Engineer: The target is a UBC core domain-containing protein from Plasmodiophoridae: MTDNYVVPRNFKLLEELESGEKGISSGKHAGWVSYGVDGDDILLTNWNATIILGERIYSLKVVAGPNYPMKPPEVRFVTKIALPQYVDAKGMVTSQLPAIARWKPSMGIADVLCSLREAMAGTSRIPQPPPDATF

The starting design is a 66-residue minibinder: MSEWEKAYKDFVKELKKLLKKGKITKKQFKEAKKAGYDKMLKYEKQGPRGFRYLKYFFALTLMYYQ

In silico complex, binder last:
Amino acid sequence: MTDNYVVPRNFKLLEELESGEKGISSGKHAGWVSYGVDGDDILLTNWNATIILGERIYSLKVVAGPNYPMKPPEVRFVTKIALPQYVDAKGMVTSQLPAIARWKPSMGIADVLCSLREAMAGTSRIPQPPPDATF
Amino acid sequence: MSEWEKAYKDFVKELKKLLKKGKITKKQFKEAKKAGYDKMLKYEKQGPRGFRYLKYFFALTLMYYQ
């Protein structure tokens, strides 16, 4: 299988917009992850995302930089979360996240958010900040 | 004519300008025109959200070839 089959950045992101606004529709994250573009940015750079886990709702910001998808998107939490292995003190998701650590251009925003939700669900019960706290 | 057909007609008009300037080949013109039409049909089925995606698709296609 050749790995030189790369869809241009902007067309890939348009497909991701279609999927993200619809939401994840299959698998264990179905119904719990969605994402869409922030505003009417034709370059599809700035995104909002939502992850639902248990009774908590997390808002995130995602940036698809000019080198996306050759480089992974930047992801940060707006809703405060205690997840020190994968989220730093400023709310930035770190390169320790599996989807970011093993990023491939064929992956997308959905892969990162689902990997993040998996990490959130798999971590032992760490005391969490109030649900309305933000970074 | 519908806003969808008008948008497609405008898109084809811009593709013709690119062809005349030598920015795209005849083959690229035919492929882009067909792709735009197919997207219009696809997005019409998605309601008002689809028109937004169609406008993105047209703008991105024209930008790609410039």

What does the site look like?

Analyst: The target's helical F11, L14 and L17 form a hydrophobic patch with loop residues I42 and L44, bordered by acidic E18, E21 and D40. The binder's third helix covers the patch, while its second reaches E18. Every structure and binding outcome here is computed, not measured. Each candidate is compared with the template, the best design so far.

Engineer: With Y53F, Y56W and F57I, does the binder attach better?

Analyst: No, it is predicted to attach far less well, with no reliable pose. These neighbors all cover target L14. Y53F removes the hydroxyl that bonds to target E21, and F57I takes a ring away from target F11, but their effects can't be separated.

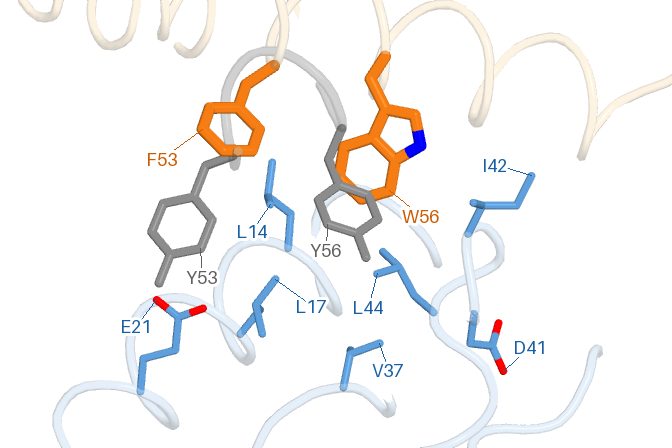
Y56W and Y53F near target L14, L17 and E21, with old side chains gray, new ones orange and target residues blue. Here and below, any dashes link polar atoms that lie close in one sampled model; the description keeps to bonds found in a majority of the models.

Engineer: Where does R49I, Y56F, F57R land relative to the template?

Analyst: Far below it in the prediction, without a dependable placement. R49I gives up a salt bridge to target E21, and Y56F drops a hydroxyl. F57R puts charge against target F11 and L14, probably a poor match.

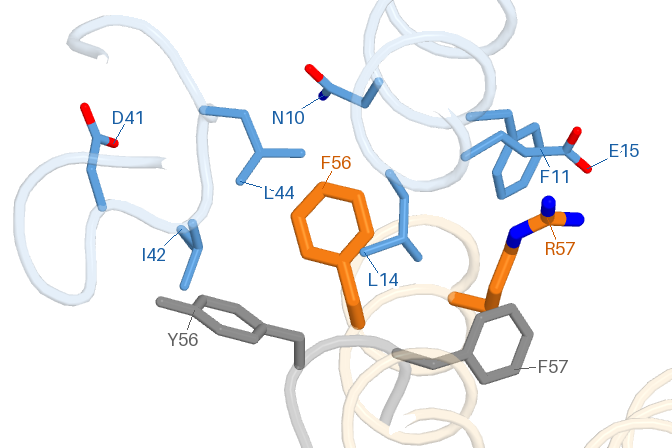
Y56F and F57R near target F11, L14 and I42.

Engineer: Before I order R52K, Y56E and L60K, do they hurt binding?

Analyst: Yes, predicted binding suffers badly, and the pose is uncertain. Binder Y56 and L60 cover the hydrophobic patch, where burying charges is likely costly. Lysine may also fail to reproduce R52's salt bridges to target E21 and D40.

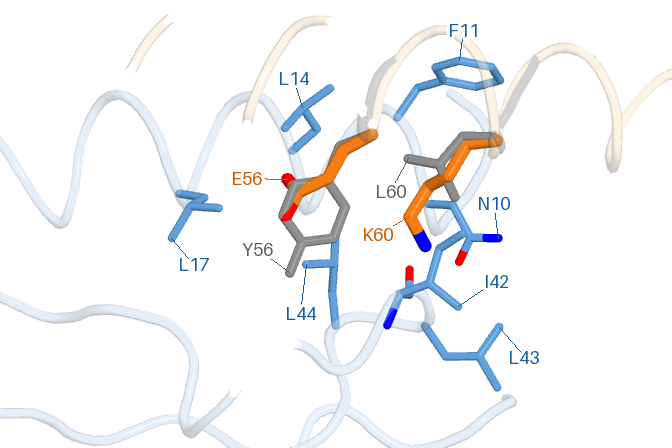
L60K and Y56E, laid onto the earlier design's pose, near target F11, L14 and L44.

Engineer: Is R49V with Y53F a gain, a loss or neutral?

Analyst: A predicted loss, with no trustworthy pose. Both mutations remove polar partners of target E21, a salt bridge and a hydrogen bond, which may leave that carboxylate poorly satisfied.

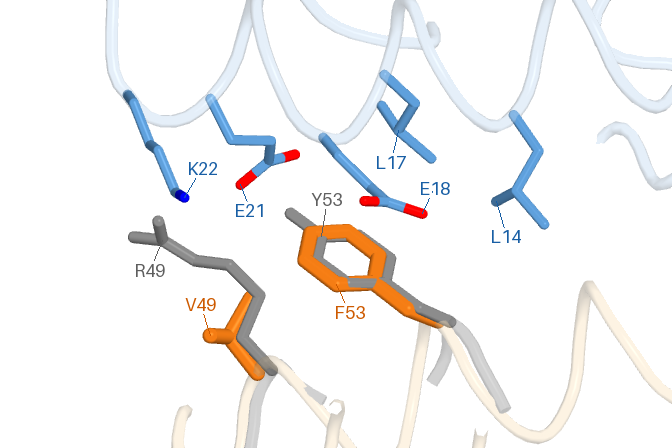
Y53F and R49V near target L17, E18 and E21.

Engineer: Tell me plainly, do M40L and Y56W help or harm?

Analyst: They help predicted binding, and this becomes the template. Binder W56 keeps tyrosine's packing against target L14, L17, I42 and L44, reaches V37, and hydrogen-bonds to the I42 backbone. That plausibly outweighs losing binder R49's salt bridge. Binder position 40 has no consistent contact either way, though a contribution isn't excluded.

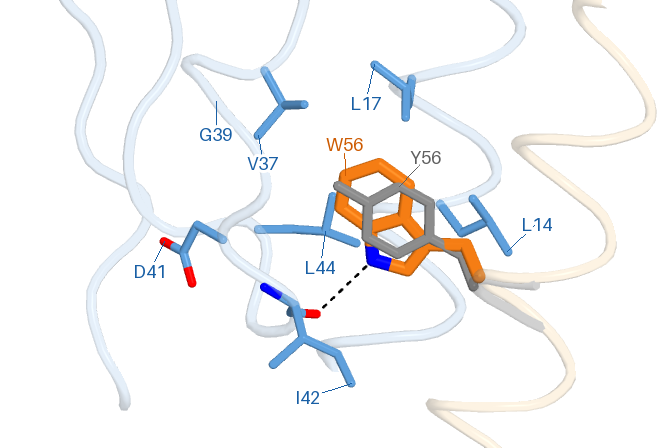
Y56W near target L14, L17, V37 and I42.

Engineer: Do K42R, Y53R and T61R improve attachment?

Analyst: No, computed attachment is much weaker, with no clear pose. K42R keeps the charge facing target E18, and T61R adds one near target F11. Arginine at 53 might suit target E21, but probably replaces the ring's packing on target L17 poorly.

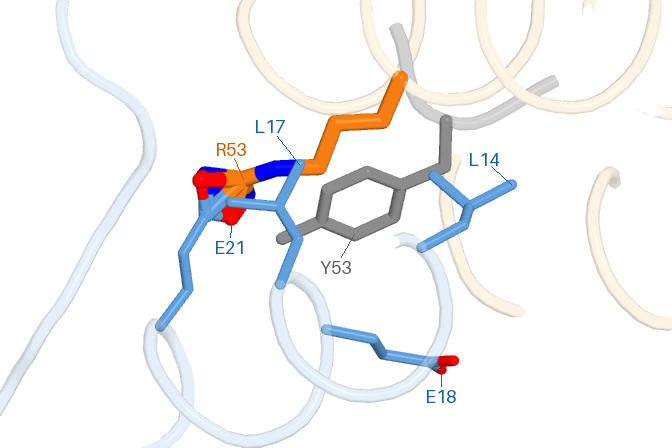
Y53R near target L17, E18 and E21.

Engineer: How does W56F with A59S compare with the template?

Analyst: It is predicted to fall below it. Phenylalanine retains most of the hydrophobic packing but misses target V37 and lacks the indole NH for bonding to the target's I42 backbone. Binder S59 sits closer against I42, yet binder M63 and Y64 lose target L43 and F11. New contacts elsewhere apparently don't compensate.

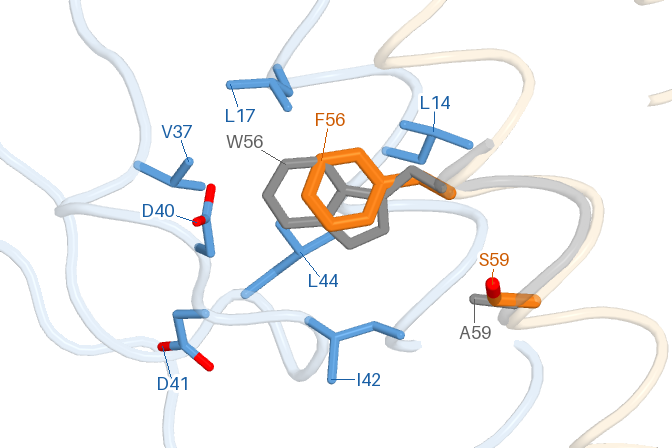
W56F and A59S near target L14, V37 and I42.

Engineer: Would ordering K42R, W56L and L60E cost me binding?

Analyst: Yes, heavily, according to the prediction, which finds no convincing pose. Leucine cannot make W56's hydrogen bond, and L60E places a carboxylate against target F11 and L14. I suspect that buried charge more than the conservative K42R.

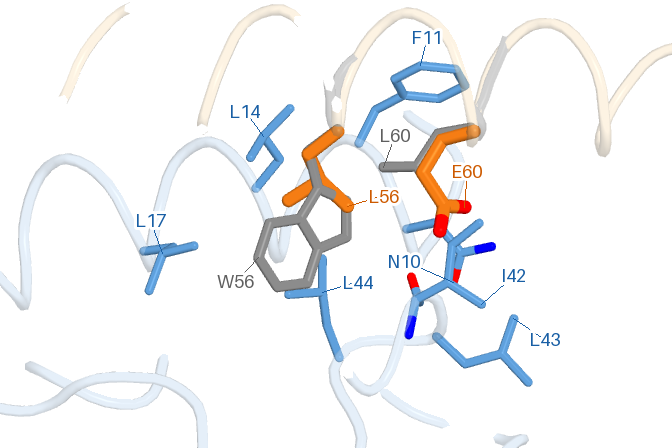
W56L and L60E, laid onto the earlier design's pose, near target F11, L14 and I42.

Engineer: What label does Y53R with Y64R get?

Analyst: A large predicted loss, with the placement unresolved. The binder gives up rings against target L17 and F11, at opposite ends of the patch. Flexible, charged arginines probably cover those surfaces less well.

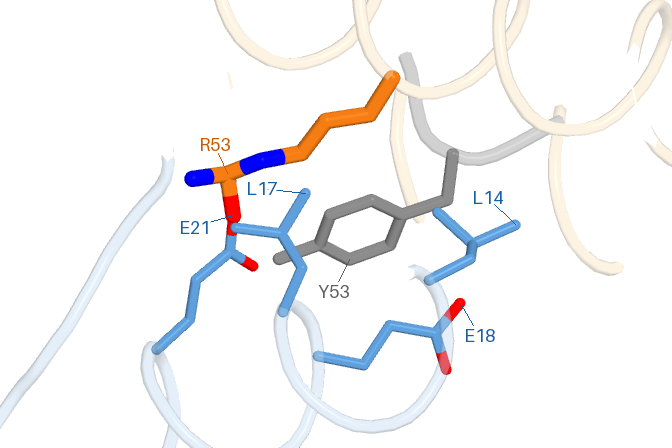
Y53R near target L14, L17 and E21.

Engineer: Are K42S and Q46K helpful or harmful?

Analyst: Very harmful to predicted binding, and no firm pose emerges. Serine cannot keep binder K42's salt bridge to target E18. Binder Q46 has no regular contact, and a lysine there apparently offers no substitute.

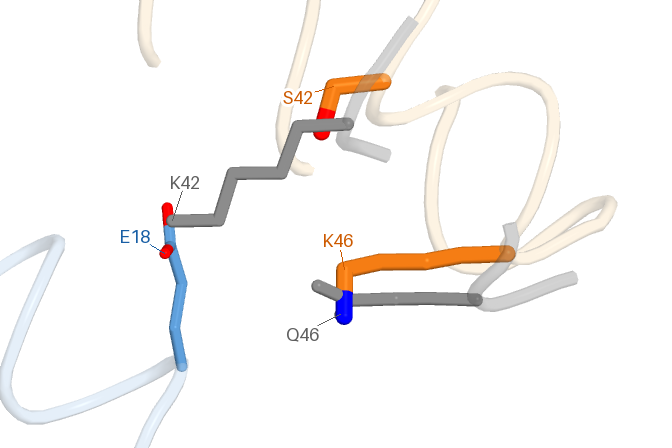
K42S and Q46K near target E18.

Engineer: Does the binder hold on better with K42R, Y53F and M63R?

Analyst: No, its modelled hold is far poorer and its position unclear. K42R preserves charge, but the hydroxyl for target E21 disappears again, and arginine replaces a methionine resting on hydrophobic target L43. Either could matter.

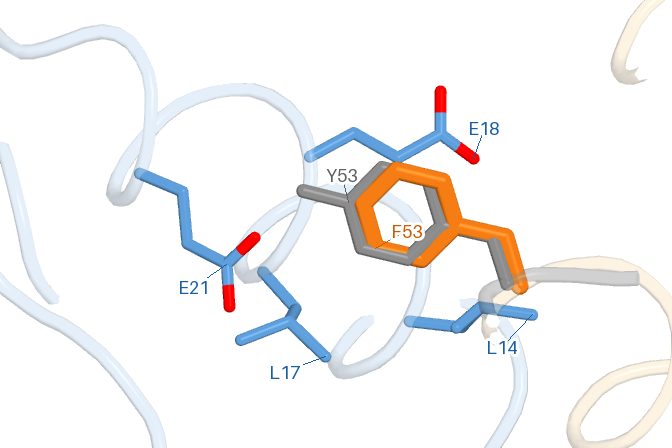
Y53F near target L17, E18 and E21.

Engineer: Where do K42R, W56Q and A59M leave us?

Analyst: Far below the template, by prediction. Binder R42 still pairs with target E18, and M59 leans on target I42, though M63 loses target L43. Binder Q56 keeps the backbone hydrogen bond, but its packing shrinks to target L14. This suggests the bond cannot replace hydrophobic coverage.

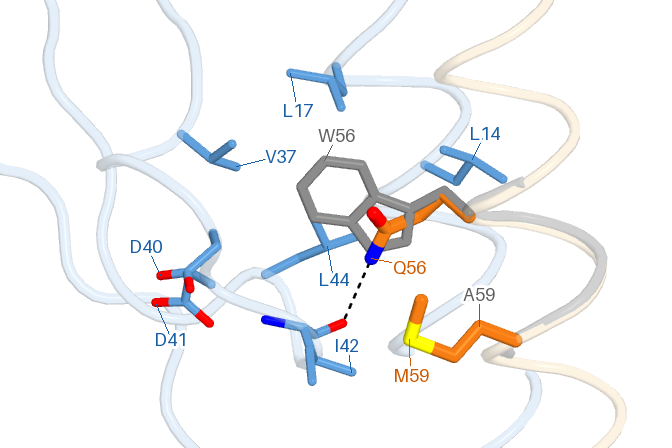
W56Q and A59M near target L14, L17 and I42.

Engineer: Before L60M and T61Q go on the order sheet, do they hurt?

Analyst: Yes, expected binding drops sharply. Binder M60 extends to target I42 and L44, and Q61 settles against target F11. However, binder W56 loses its backbone hydrogen bond and M63 loses target L43. With other contacts also gained, the size of the drop isn't well explained.

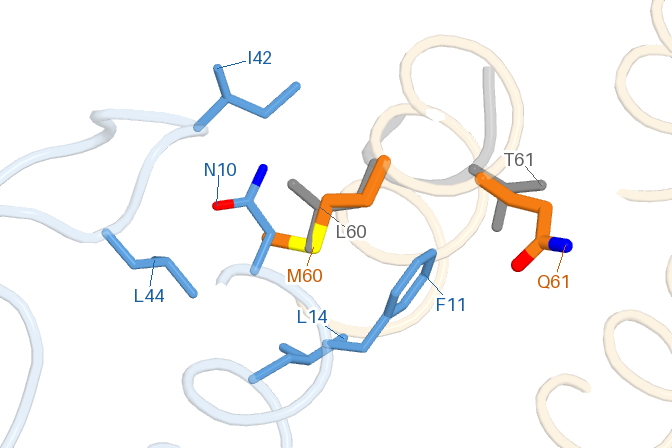
L60M and T61Q near target F11, I42 and L44.

Engineer: Gain, loss or neutral for K42R, Y43F and Y64K?

Analyst: A large computed loss, lacking a credible pose. Y43F removes a hydrogen bond to target E18 while K42R alters its salt-bridge partner. Y64K also takes a ring off target F11, so both ends of the interface may suffer.

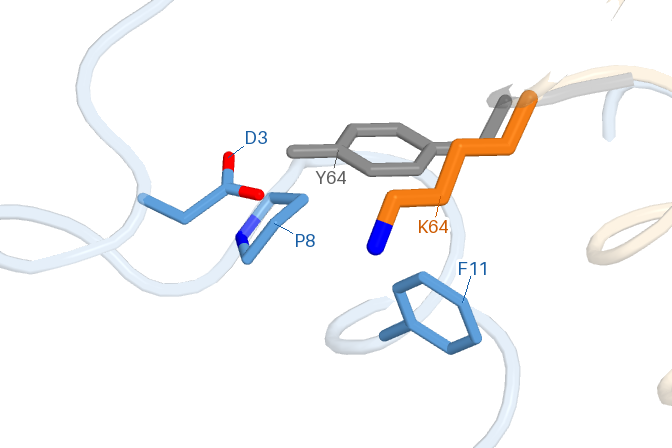
Y64K near target P8 and F11.

Engineer: Plainly, what do Y53R, T61S and M63F do to binding?

Analyst: They are predicted to harm it greatly, leaving the pose undetermined. T61S trims a marginal contact with target F11, and M63F stiffens the side chain facing target L43. Y53R recurs in poor candidates, which makes it a suspect, though never in isolation.

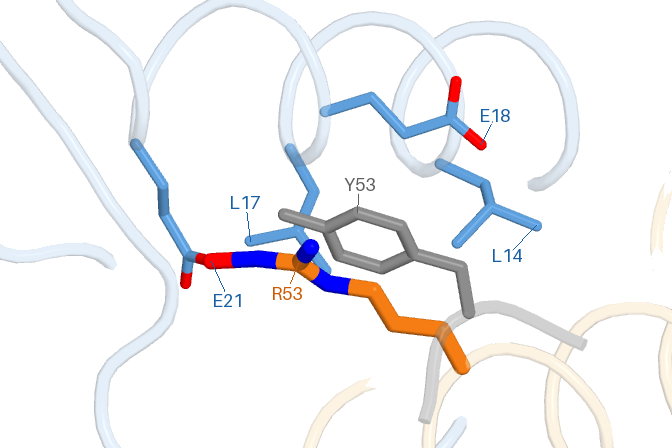
Y53R near target L14, L17 and E18.

Engineer: Is attachment better after R52Y, Y53K and F57Y?

Analyst: No, it is expected to be far worse, with no settled pose. The binder loses R52's salt bridge and Y53's hydroxyl at target E21, and lysine apparently doesn't make up for them. F57Y adds polarity beside target F11 and L14.

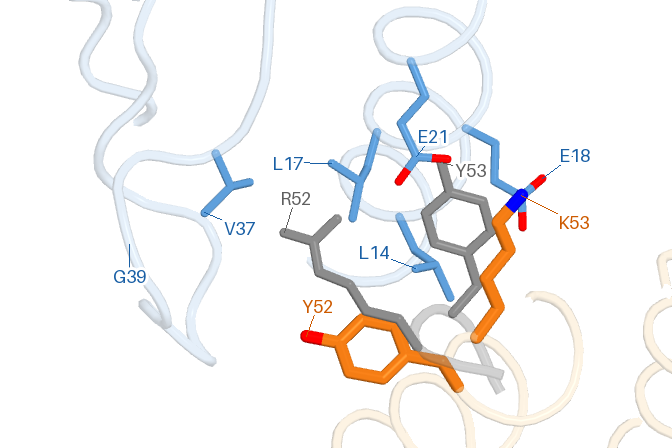
Y53K and R52Y near target L17, E21 and G39.

Engineer: Where does the E14D, W56M, L60I candidate land?

Analyst: Above the template in the prediction, so it takes over. Binder M56 keeps target L14, L17 and L44 but gives up V37, I42 and the hydrogen bond, which is evidently dispensable here. Binder I60 picks up target I42, while R52 gains target D40 and the G39 backbone. The new pair may fit better together, but neither is isolated. Binder position 14 has no stable target contact before or after.

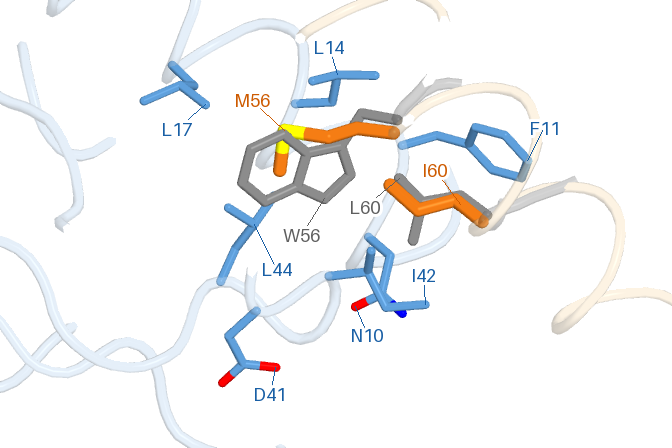
W56M and L60I near target L14, L17, I42 and L44.

Engineer: If I order Y53E and I60H, does binding suffer?

Analyst: Yes, severely in the prediction, which cannot place the binder reliably. Glutamate at 53 would likely repel target E18 and E21, while histidine brings a polar ring to where isoleucine meets target F11, L14 and I42.

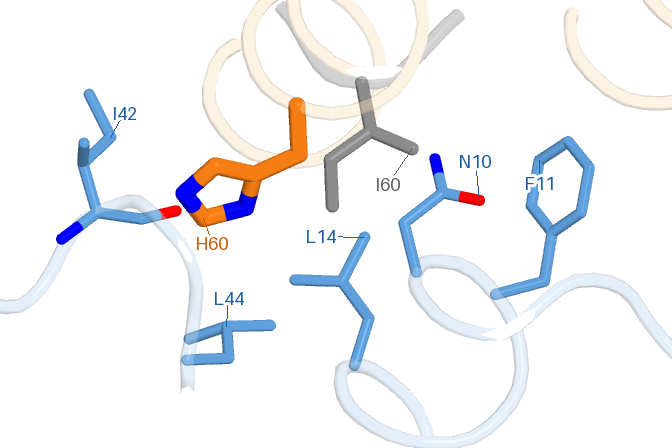
I60H near target F11, L14 and I42.

Engineer: How would you label A7L, K55R and M63Y?

Analyst: A predicted gain, and the new template. Binder K55 has no lasting contact, whereas R55 forms a salt bridge with target D40, a plausible source of improvement. Binder Y63 rests on target I42 as methionine does, and position 7 stays off the interface. Binder A59 and T61 lose their packing, apparently at tolerable cost.

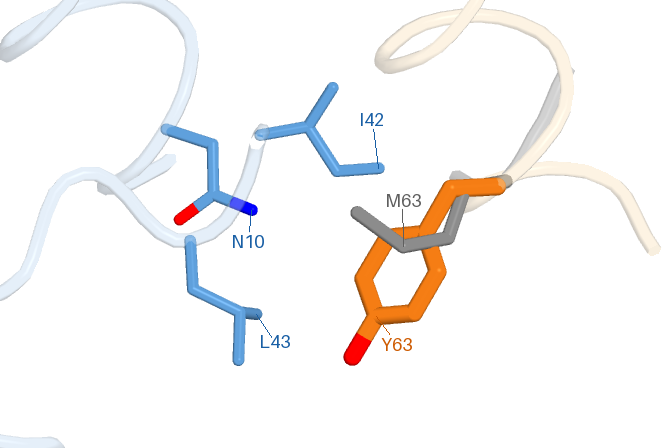
M63Y near target N10, I42 and L43.

Engineer: Which design is best overall?

Analyst: That one, carrying A7L, E14D, M40L, K55R, Y56M, L60I and M63Y. Its interface is confidently modelled, and predicted binding is far better than at the start. Its sequence is: MSEWEKLYKDFVKDLKKLLKKGKITKKQFKEAKKAGYDKLLKYEKQGPRGFRYLRMFFAITLYYYQ

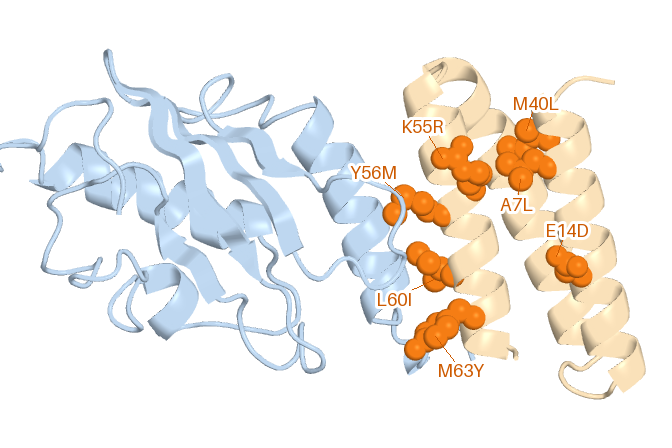
The final complex, with the target pale blue, the binder pale orange and side chains that differ from the start as orange spheres.

Engineer: What does this target want from a binder?

Analyst: The predictions favor a hydrophobic center, with binder M56, F57 and I60 covering target F11, L14, L17, I42 and L44. Tryptophan also serves at 56, and shape seems to matter as well as hydrophobicity. Binder Y63 and Y64 extend the coverage over target I42, P8 and F11.

Around that center, they favor positive charges and hydrogen-bond donors: binder K42 and Y43 for target E18, R52 for target E21 and D40, and R55 for target D40. Binder Y53 bridges both regions, its ring on the patch and its hydroxyl on target E21.

They disfavor charged or strongly polar side chains at binder positions 56, 57 and 60, replacing Y53, and removing the partners of target E18. Since every candidate combines mutations, these preferences remain inferences.